The binder covers a mostly helical surface of Regulator of G-protein signaling 8, where nonpolar side chains lie among polar and charged ones, with loop residues alongside. All structures and effects on binding here are a computational model's estimates, not measurements.

Target sequence: TLFFYLLYRSRAMKTRLGCLSHKSDSYSDFTSFLPSKSEKAGSRLSTEEAVSWTESFEILLSHKYGVTAFRAYLKTEFSEENLDFWMACEDYKKTKSPSKLASKAKKIYEEFIDVQAPKEINIDFQTRETTKKNLLEPIYSCFDIAQSKIYSLMEKDSYPRFLRSKLYIDLLNQTQSQSQRRLS

Starting binder, a 70-residue miniprotein with three helices: MTIEEFAEIIIARNRQRKKELLAEAHAELRQAGSVEEREAIKARYGRKLASFDRSNPPESPEEIVRLLRQ

The predicted pose of the binder on its target:
């Protein structure tokens, strides 16, 4: 999740510069008949991997393709800031240097928590005030309450809807069509 | 599926959702009876579309592929 947040943040800054070229590499499909040695967000998404996302929200969020698909779904619901906030909090808690906590916390607060933040999440007043108070002396846990509430909201509402969504079903069907086509 | 096929499905859904939003706006505008109602509808859907376009990263299959390969 730290990796995903940094990637999404990096692309936001890159958007100001523009991407003036695009390349596509042609791939031979013969490699799909051989066992792949690469894993961990490899070059392909299998049916088994996509099906595994139904087992738990934690499994969905632990998978590169899962996070990307779920974020795209949240965008259609106008709530992608919920996932972006959750990921930013994961990154924050994995900070190696305690001296960097204050600057990272300030950025998260300004982007997601402050009144009229550009990606303001919908949390209750008490949670917002508790988080604001925690910023006076930021420790690793200062966003934990807000993060937990946002996680629960997504798990109870958005996640079941994602699993019933056209997006998820199309992804599943495509993994199966590609497998069937290759076997025939 | 390949990374490229995955990225295309993501982008296609985003494009379809945007078309759906525009169609919803048009349907509401056809039923509006006043200038005030029309301006409210335009403002509401304008905010929805702007929120949709605030995507990070940009809406292209190449950017999604690049993200997943890192």
């Amino acid at each position: 999740t730290l990796f995903f947040y940094l990637l999404y943040r990096s692309r936001a800054m890159k958007t100001r510069l523009g991407c003036l070229s695009h390349k596509s590499d042609s791939y031979s499909d013969f490699t799909s008949f051989l066992p792949s040695k690469s894993e961990k967000a490899g070059s392909r998404l299998s049916t088994e991997e996509a099906v595994s996302w139904t087992e738990s929200f934690e499994i969905l969020l632990s998978h590169k393709y899962g996070v990307t698909a779920f974020r795209a779904y949240l965008k259609t619901e106008f709530s992608e800031e919920n996932l972006d906030f959750w990921m930013a909090c994961e990154d924050y808690k994995k900070t190696k240097s305690p001296s960097k906590l204050a600057s990272k916390a300030k950025k998260i607060y300004e982007e997601f928590i402050d009144v009229q933040a550009p990606k303001e999440i919908n949390i209750d007043f008490q949670t917002r005030e508790t988080t604001k108070k925690n910023l006076l002396e930021p420790i690793y846990s200062c966003f934990d309450i807000a993060q937990s509430k946002i996680y629960s909201l997504m798990e109870k509402d958005s996640y079941p809807r994602f699993l019933r969504s056209k997006l998820y079903i199309d992804l599943l069907n495509q993994t199966q069509s590609q497998s069937q086509r290759r076997l025939s | 599926m390949t990374i490229e096929e995955f990225a295309e499905i993501i982008i296609a859904r985003n494009r379809q959702r945007k078309k759906e939003l525009l169609a919803e706006a048009h349907a509401e505008l056809r039923q509006a009876g006043s200038v005030e109602e029309r301006e409210a509808i335009k403002a509401r859907y304008g905010r929805k579309l702007a929120s949709f376009d605030r995507s990070n990263p940009p809406e292209s299959p190449e950017e999604i592929v690049r993200l997943l390969r890192q």

Each step mutates the template, meaning the best design so far.

## Step 1

Problem: If you try L21Y/L68S in the binder, what predicted outcome for binding do you anticipate?

Solution: A large decline. Y21 still rests against target F78, but S68 gives up leucine's packing against target K64 and Y65 and its backbone hydrogen bond to K64. That loss is the likelier cause, though neither mutation is tested alone.

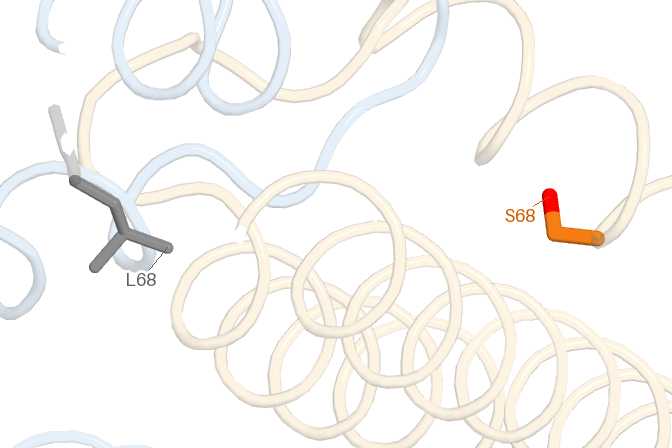
L68S, with the old binder laid onto the new pose: old side chain gray, new one orange, and target residues, blue in other close-ups, too distant to draw. Here and below, any dashes link polar atoms that lie close in one sampled model; the text counts only contacts that most of the models share.

## Step 2

Problem: Does the F52S/Q70K variant retain less predicted affinity than the template?

Solution: Yes, it retains less. S52 keeps a backbone hydrogen bond to target K75 but loses the ring's packing against K75 and F78. K70 trades contact with target L7 for a backbone hydrogen bond to K64. Serine may be too small here, although either mutation could be responsible.

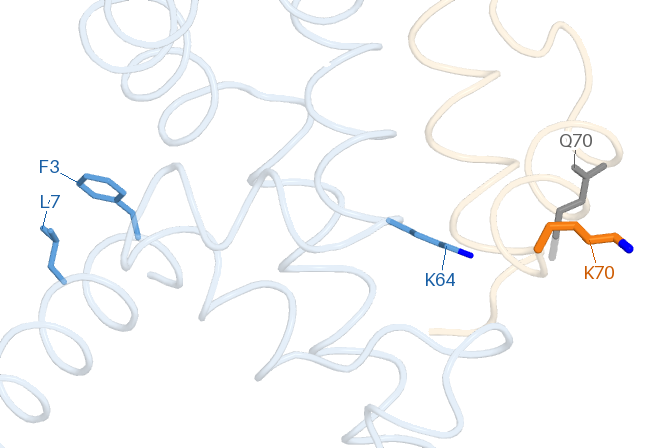
Q70K with target F3, L7 and K64.

## Step 3

Problem: Is I9E an upgrade over the template for predicted binding?

Solution: No, it's a large downgrade. Binder I9, in helix 1, lies against target D170, L171 and Q174, and the variant cannot be placed reliably. Glutamate probably spoils the nonpolar packing while bringing negative charge close to D170.

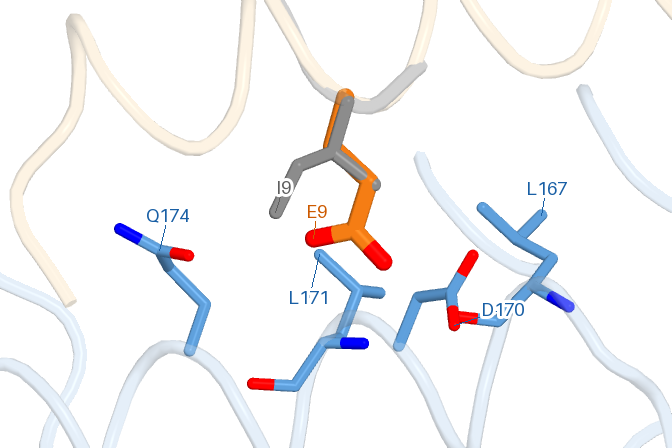
I9E laid onto the earlier pose, with target L167, D170, L171 and Q174.

## Step 4

Problem: Gain, loss or no change in modelled binding from M1I/K48F?

Solution: Loss. I1 keeps the backbone hydrogen bond with target L45 but exchanges contact with L171 for Q178. F48, in helix 2, only grazes target F78, where lysine packs, and binder L21 loses that ring too. Poorer packing at either site could explain the result.

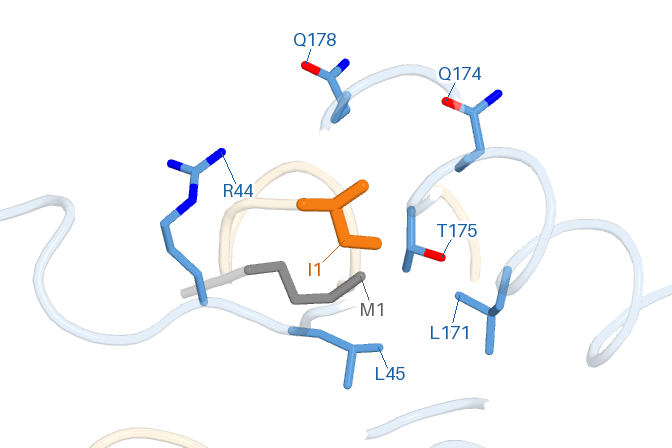
M1I with target R44, L45, L171, Q174, T175 and Q178.

## Step 5

Problem: What binding prediction do you anticipate for N56K/E63D/L67V?

Solution: A decline. Binder loop position 56 loses its contact with target A12 and its backbone hydrogen bond to R71. The shorter V67 leaves target L7, Y8 and R11 and merely brushes K64. Binder position 63 has no stable contact either way, so the other two mutations are likelier causes.

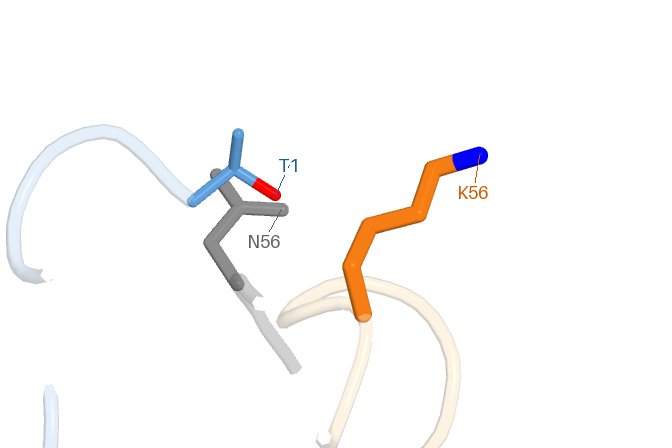
N56K with target T1, the old binder laid onto the new pose.

## Step 6

Problem: Does F52W leave less computed affinity than the template has?

Solution: No, it retains about the same. Tryptophan keeps target F78 and trades K75 for T76, while binder S51 also reaches F78. This helix 2 position apparently accommodates a larger ring without profiting from it.

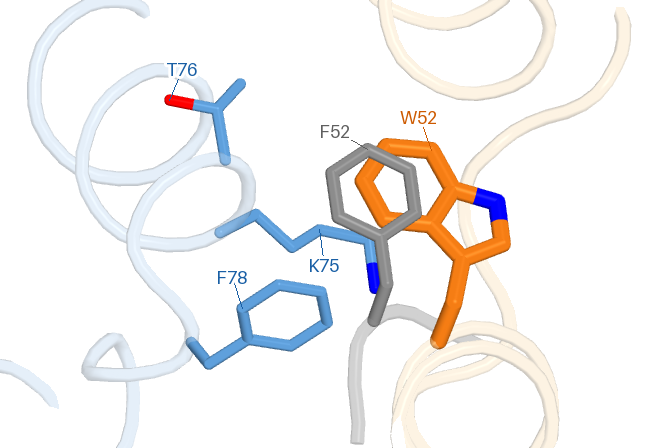
F52W with target K75, T76 and F78.

## Step 7

Problem: Is I3K/E62K/Q70K a predicted upgrade for binding?

Solution: No, it's a downgrade. K3 still touches target Y65 but loses both packing and a backbone hydrogen bond with S43. K70 lets go of target L7, and binder position 62 has no lasting contact before or after. Lysine may suit position 3 poorly, but its effect is not isolated.

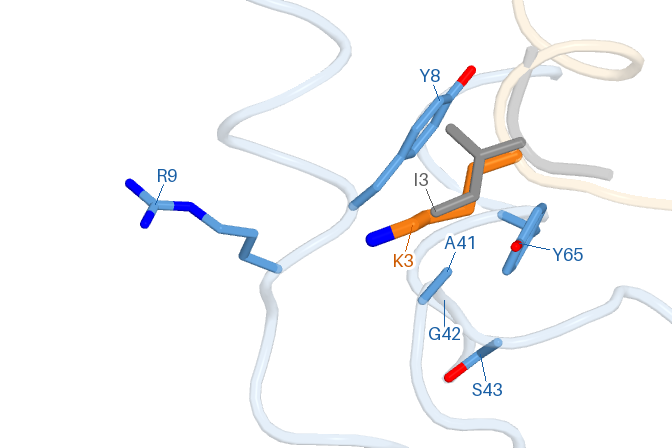
I3K with target Y8, R9, A41, G42, S43 and Y65.

## Step 8

Problem: Gain, loss or no change in expected affinity from E4M?

Solution: Loss. Neither side chain at this helix 1 position engages the target steadily. The binder shifts and its L67 leaves target R11, but that also happens harmlessly in step 6, so the contacts do not explain the result.

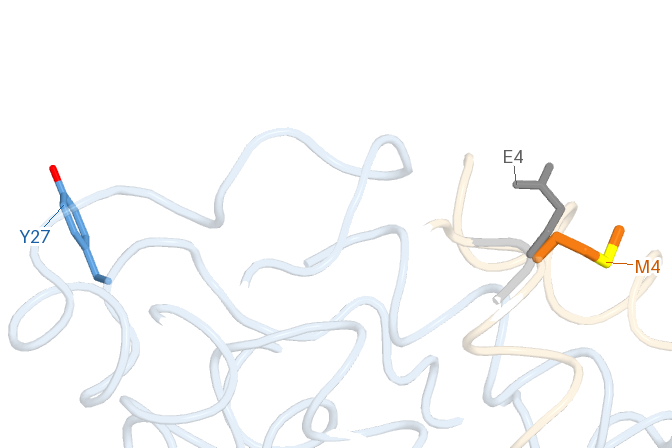
E4M with target Y27.

## Step 9

Problem: If you try E59N, how should predicted binding respond?

Solution: It improves, and this variant becomes the template. The loop glutamate's salt bridge to target K75 disappears, asparagine finds no regular partner, and binder L67 leaves target L7 and R11 as the pose moves. These losses do not explain the gain.

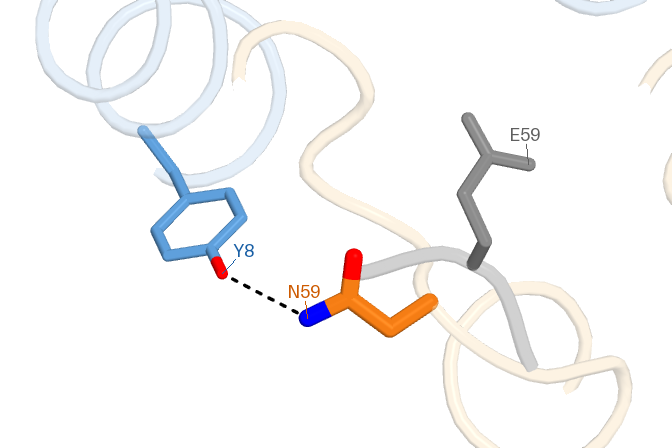
E59N with target Y8, the old binder laid onto the new pose.

## Step 10

Problem: Does F52L/N59E/E63D retain less modelled affinity than the template?

Solution: No, about the same, so the template stays. L52 holds target K75 and F78 but not T76, while binder S51 gains target F78 and binder N56 gains target R71. Neither the restored E59 nor D63 makes a lasting contact. Leucine seems an adequate substitute, though opposing effects could cancel.

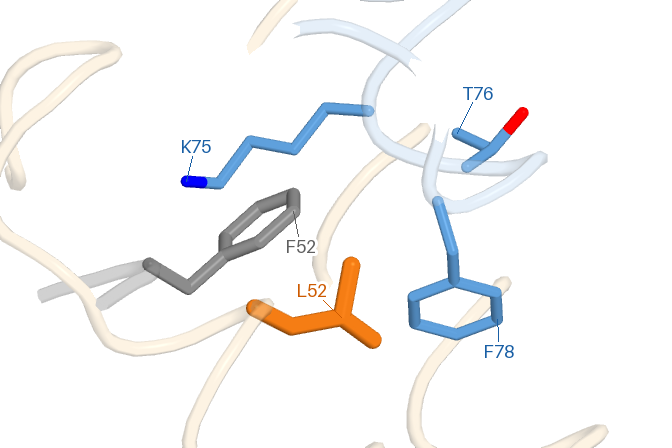
F52L with target K75, T76 and F78.

## Step 11

Problem: Is N14Y/S51L an upgrade in computed binding?

Solution: Yes, it's an upgrade, and both mutations carry forward. Both original residues only skim target K75. Now Y14, in helix 1, lies against target A72, K75 and T76, and the backbone of L51, in helix 2, hydrogen-bonds to K75. The broad ring plausibly covers unused surface, but the credit cannot be divided.

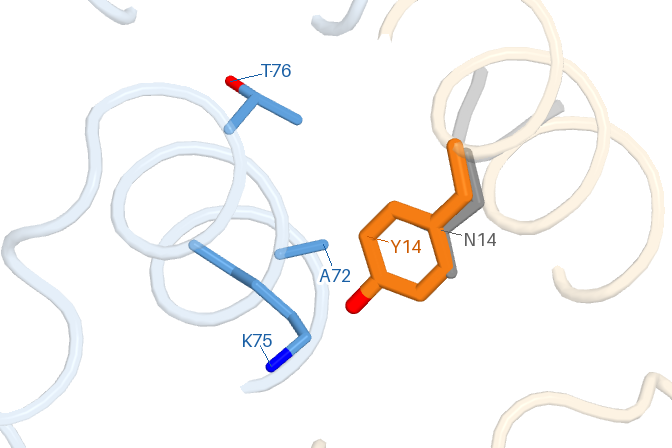
N14Y with target A72, K75 and T76.

## Step 12

Problem: Gain, loss or no change in predicted affinity from T2S/R13N/K18E?

Solution: Gain, and all three join the template. Locally, little changes: S2 grazes target S43 and R44, N13 keeps target L167, and E18 has no steady partner. As the pose shifts, binder R17, N59 and L68 gain contacts with target F78, K75 and T68 respectively, while binder F52 leaves F78. The benefit may therefore be indirect, with no single mutation identifiable as its source.

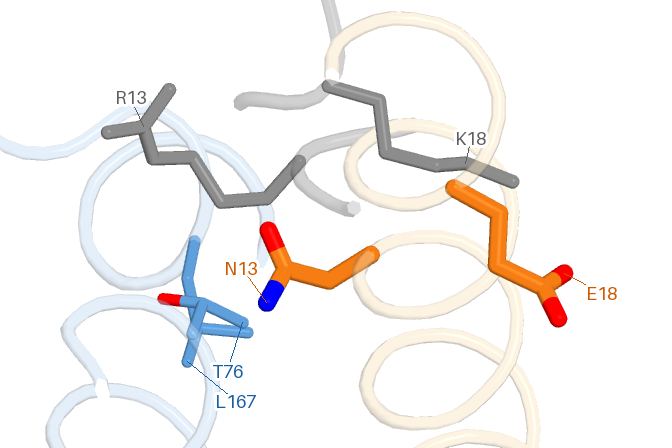
R13N/K18E with target T76 and L167.

## Step 13

Problem: What outcome for modelled binding do you anticipate from M1W?

Solution: A steep decline. Tryptophan keeps methionine's contacts with target L45, L171, Q174 and T175 and adds a hydrogen bond to the L171 backbone. However, binder F6 loses target L45, and binder N59 loses target K75. The bulky ring may push the rest of the interface out of place.

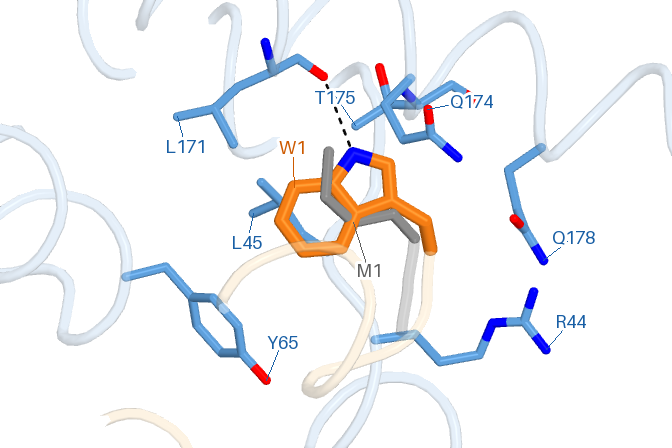
M1W with target R44, L45, Y65, L171, Q174, T175 and Q178.

## Step 14

Problem: Is R17E/L21M expected to retain less affinity than the template?

Solution: Yes, far less. In helix 1, E17 still touches target T76 but loses arginine's hydrogen bond to its backbone and the packing against F78, which M21 scarcely reaches. Glutamate cannot donate that bond, a plausible cause, though methionine may contribute.

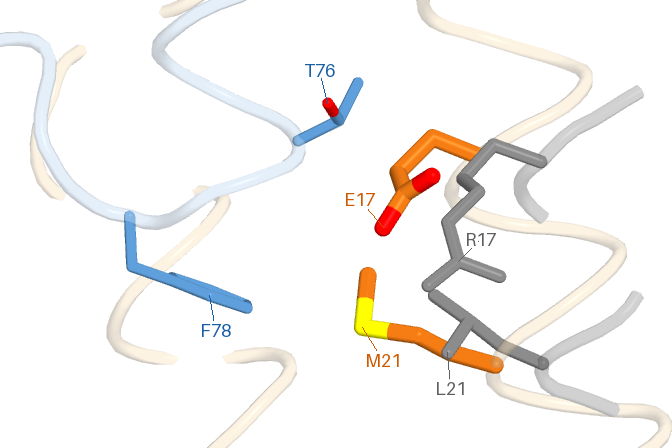
R17E/L21M with target T76 and F78, the old binder laid onto the new pose.

## Step 15

Problem: Is P58L an upgrade for predicted binding?

Solution: No, it's a sideways move. Neither residue at this loop position contacts the target consistently, which probably explains the tolerance. Binder L68 slips off target T68 at no evident cost.

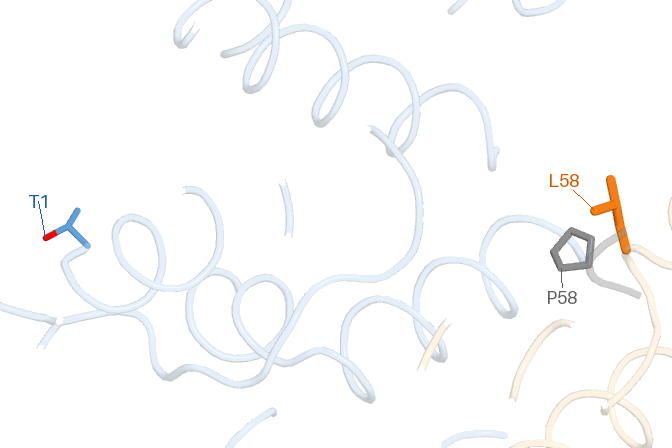
P58L with target T1.

## Step 16

Problem: Gain, loss or no change in computed affinity from I9N?

Solution: A large loss. N9 keeps target L171 but loses D170 and Q174, and binder Y14, R17 and L51 also shed contacts. Since neutral asparagine fares badly, as glutamate does in step 3, missing nonpolar packing is a better shared explanation than charge alone.

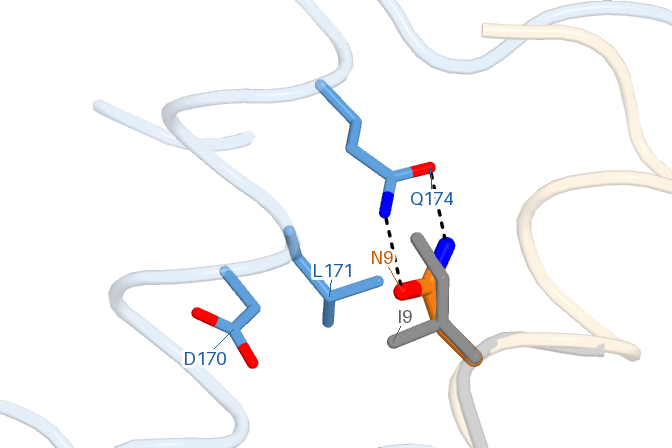
I9N with target D170, L171 and Q174, the old binder laid onto the new pose.

## Step 17

Problem: If you try F6Y/R17I/L68M, what binding prediction do you anticipate?

Solution: A large decline. Y6 gains hydrogen bonds to the target backbone at Y65 and A69 but stops packing against A69. I17 loses target F78 and the hydrogen bond to T76 while gaining K75. M68 moves its backbone hydrogen bond from target K64 to A41. Binder I9, I10 and Y14 also lose contacts, suggesting that helix 1 is displaced, though no one mutation can be blamed.

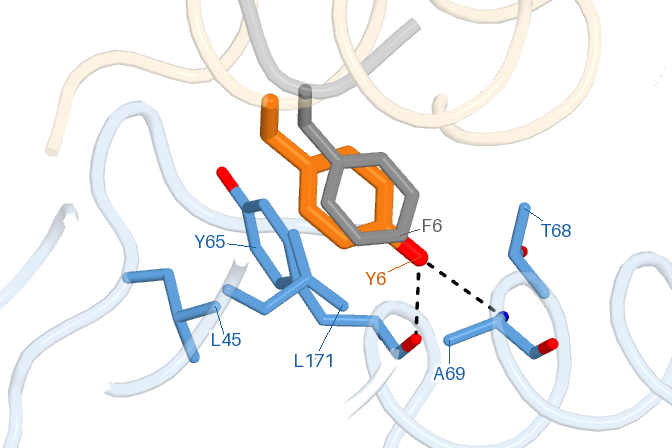
F6Y with target L45, Y65, T68, A69 and L171, the old binder laid onto the new pose.

## What the predictions favor

The best design, from step 12, carries T2S/R13N/N14Y/K18E/S51L/E59N and is predicted to bind far better than the start.

Final sequence: MSIEEFAEIIIANYRQREKELLAEAHAELRQAGSVEEREAIKARYGRKLALFDRSNPPNSPEEIVRLLRQ

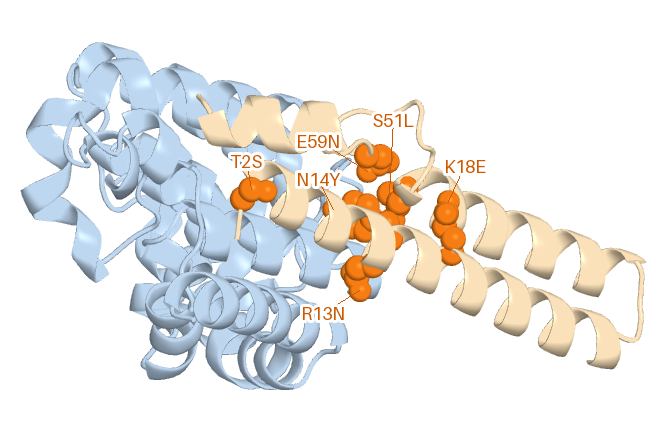
The final complex, target pale blue and binder pale orange, with side chains that differ from the start as orange spheres.

The predictions favor a nonpolar face of binder M1, I3, F6, I9 and I10 over target L45, Y65, A69, L167 and L171. Single mutations give the clearest guidance: keep position 9 hydrophobic, and prefer flexible methionine to tryptophan at position 1.

Around target K75, T76 and F78, the favored binder has an aromatic ring at 14, a long hydrogen-bond donor at 17, leucines at 21 and 51, and a sizeable hydrophobic residue at 52. Binder L68 covers target K64 and Y65. These preferences rest mostly on combined mutations and are less certain.

Avoid polar replacements at binder position 9, and be wary of serine at 52 or 68 and of replacing R17. Extra polar contacts alone are a poor guide: M1W adds a hydrogen bond and sharply lowers predicted binding, whereas E59N removes a salt bridge and raises it.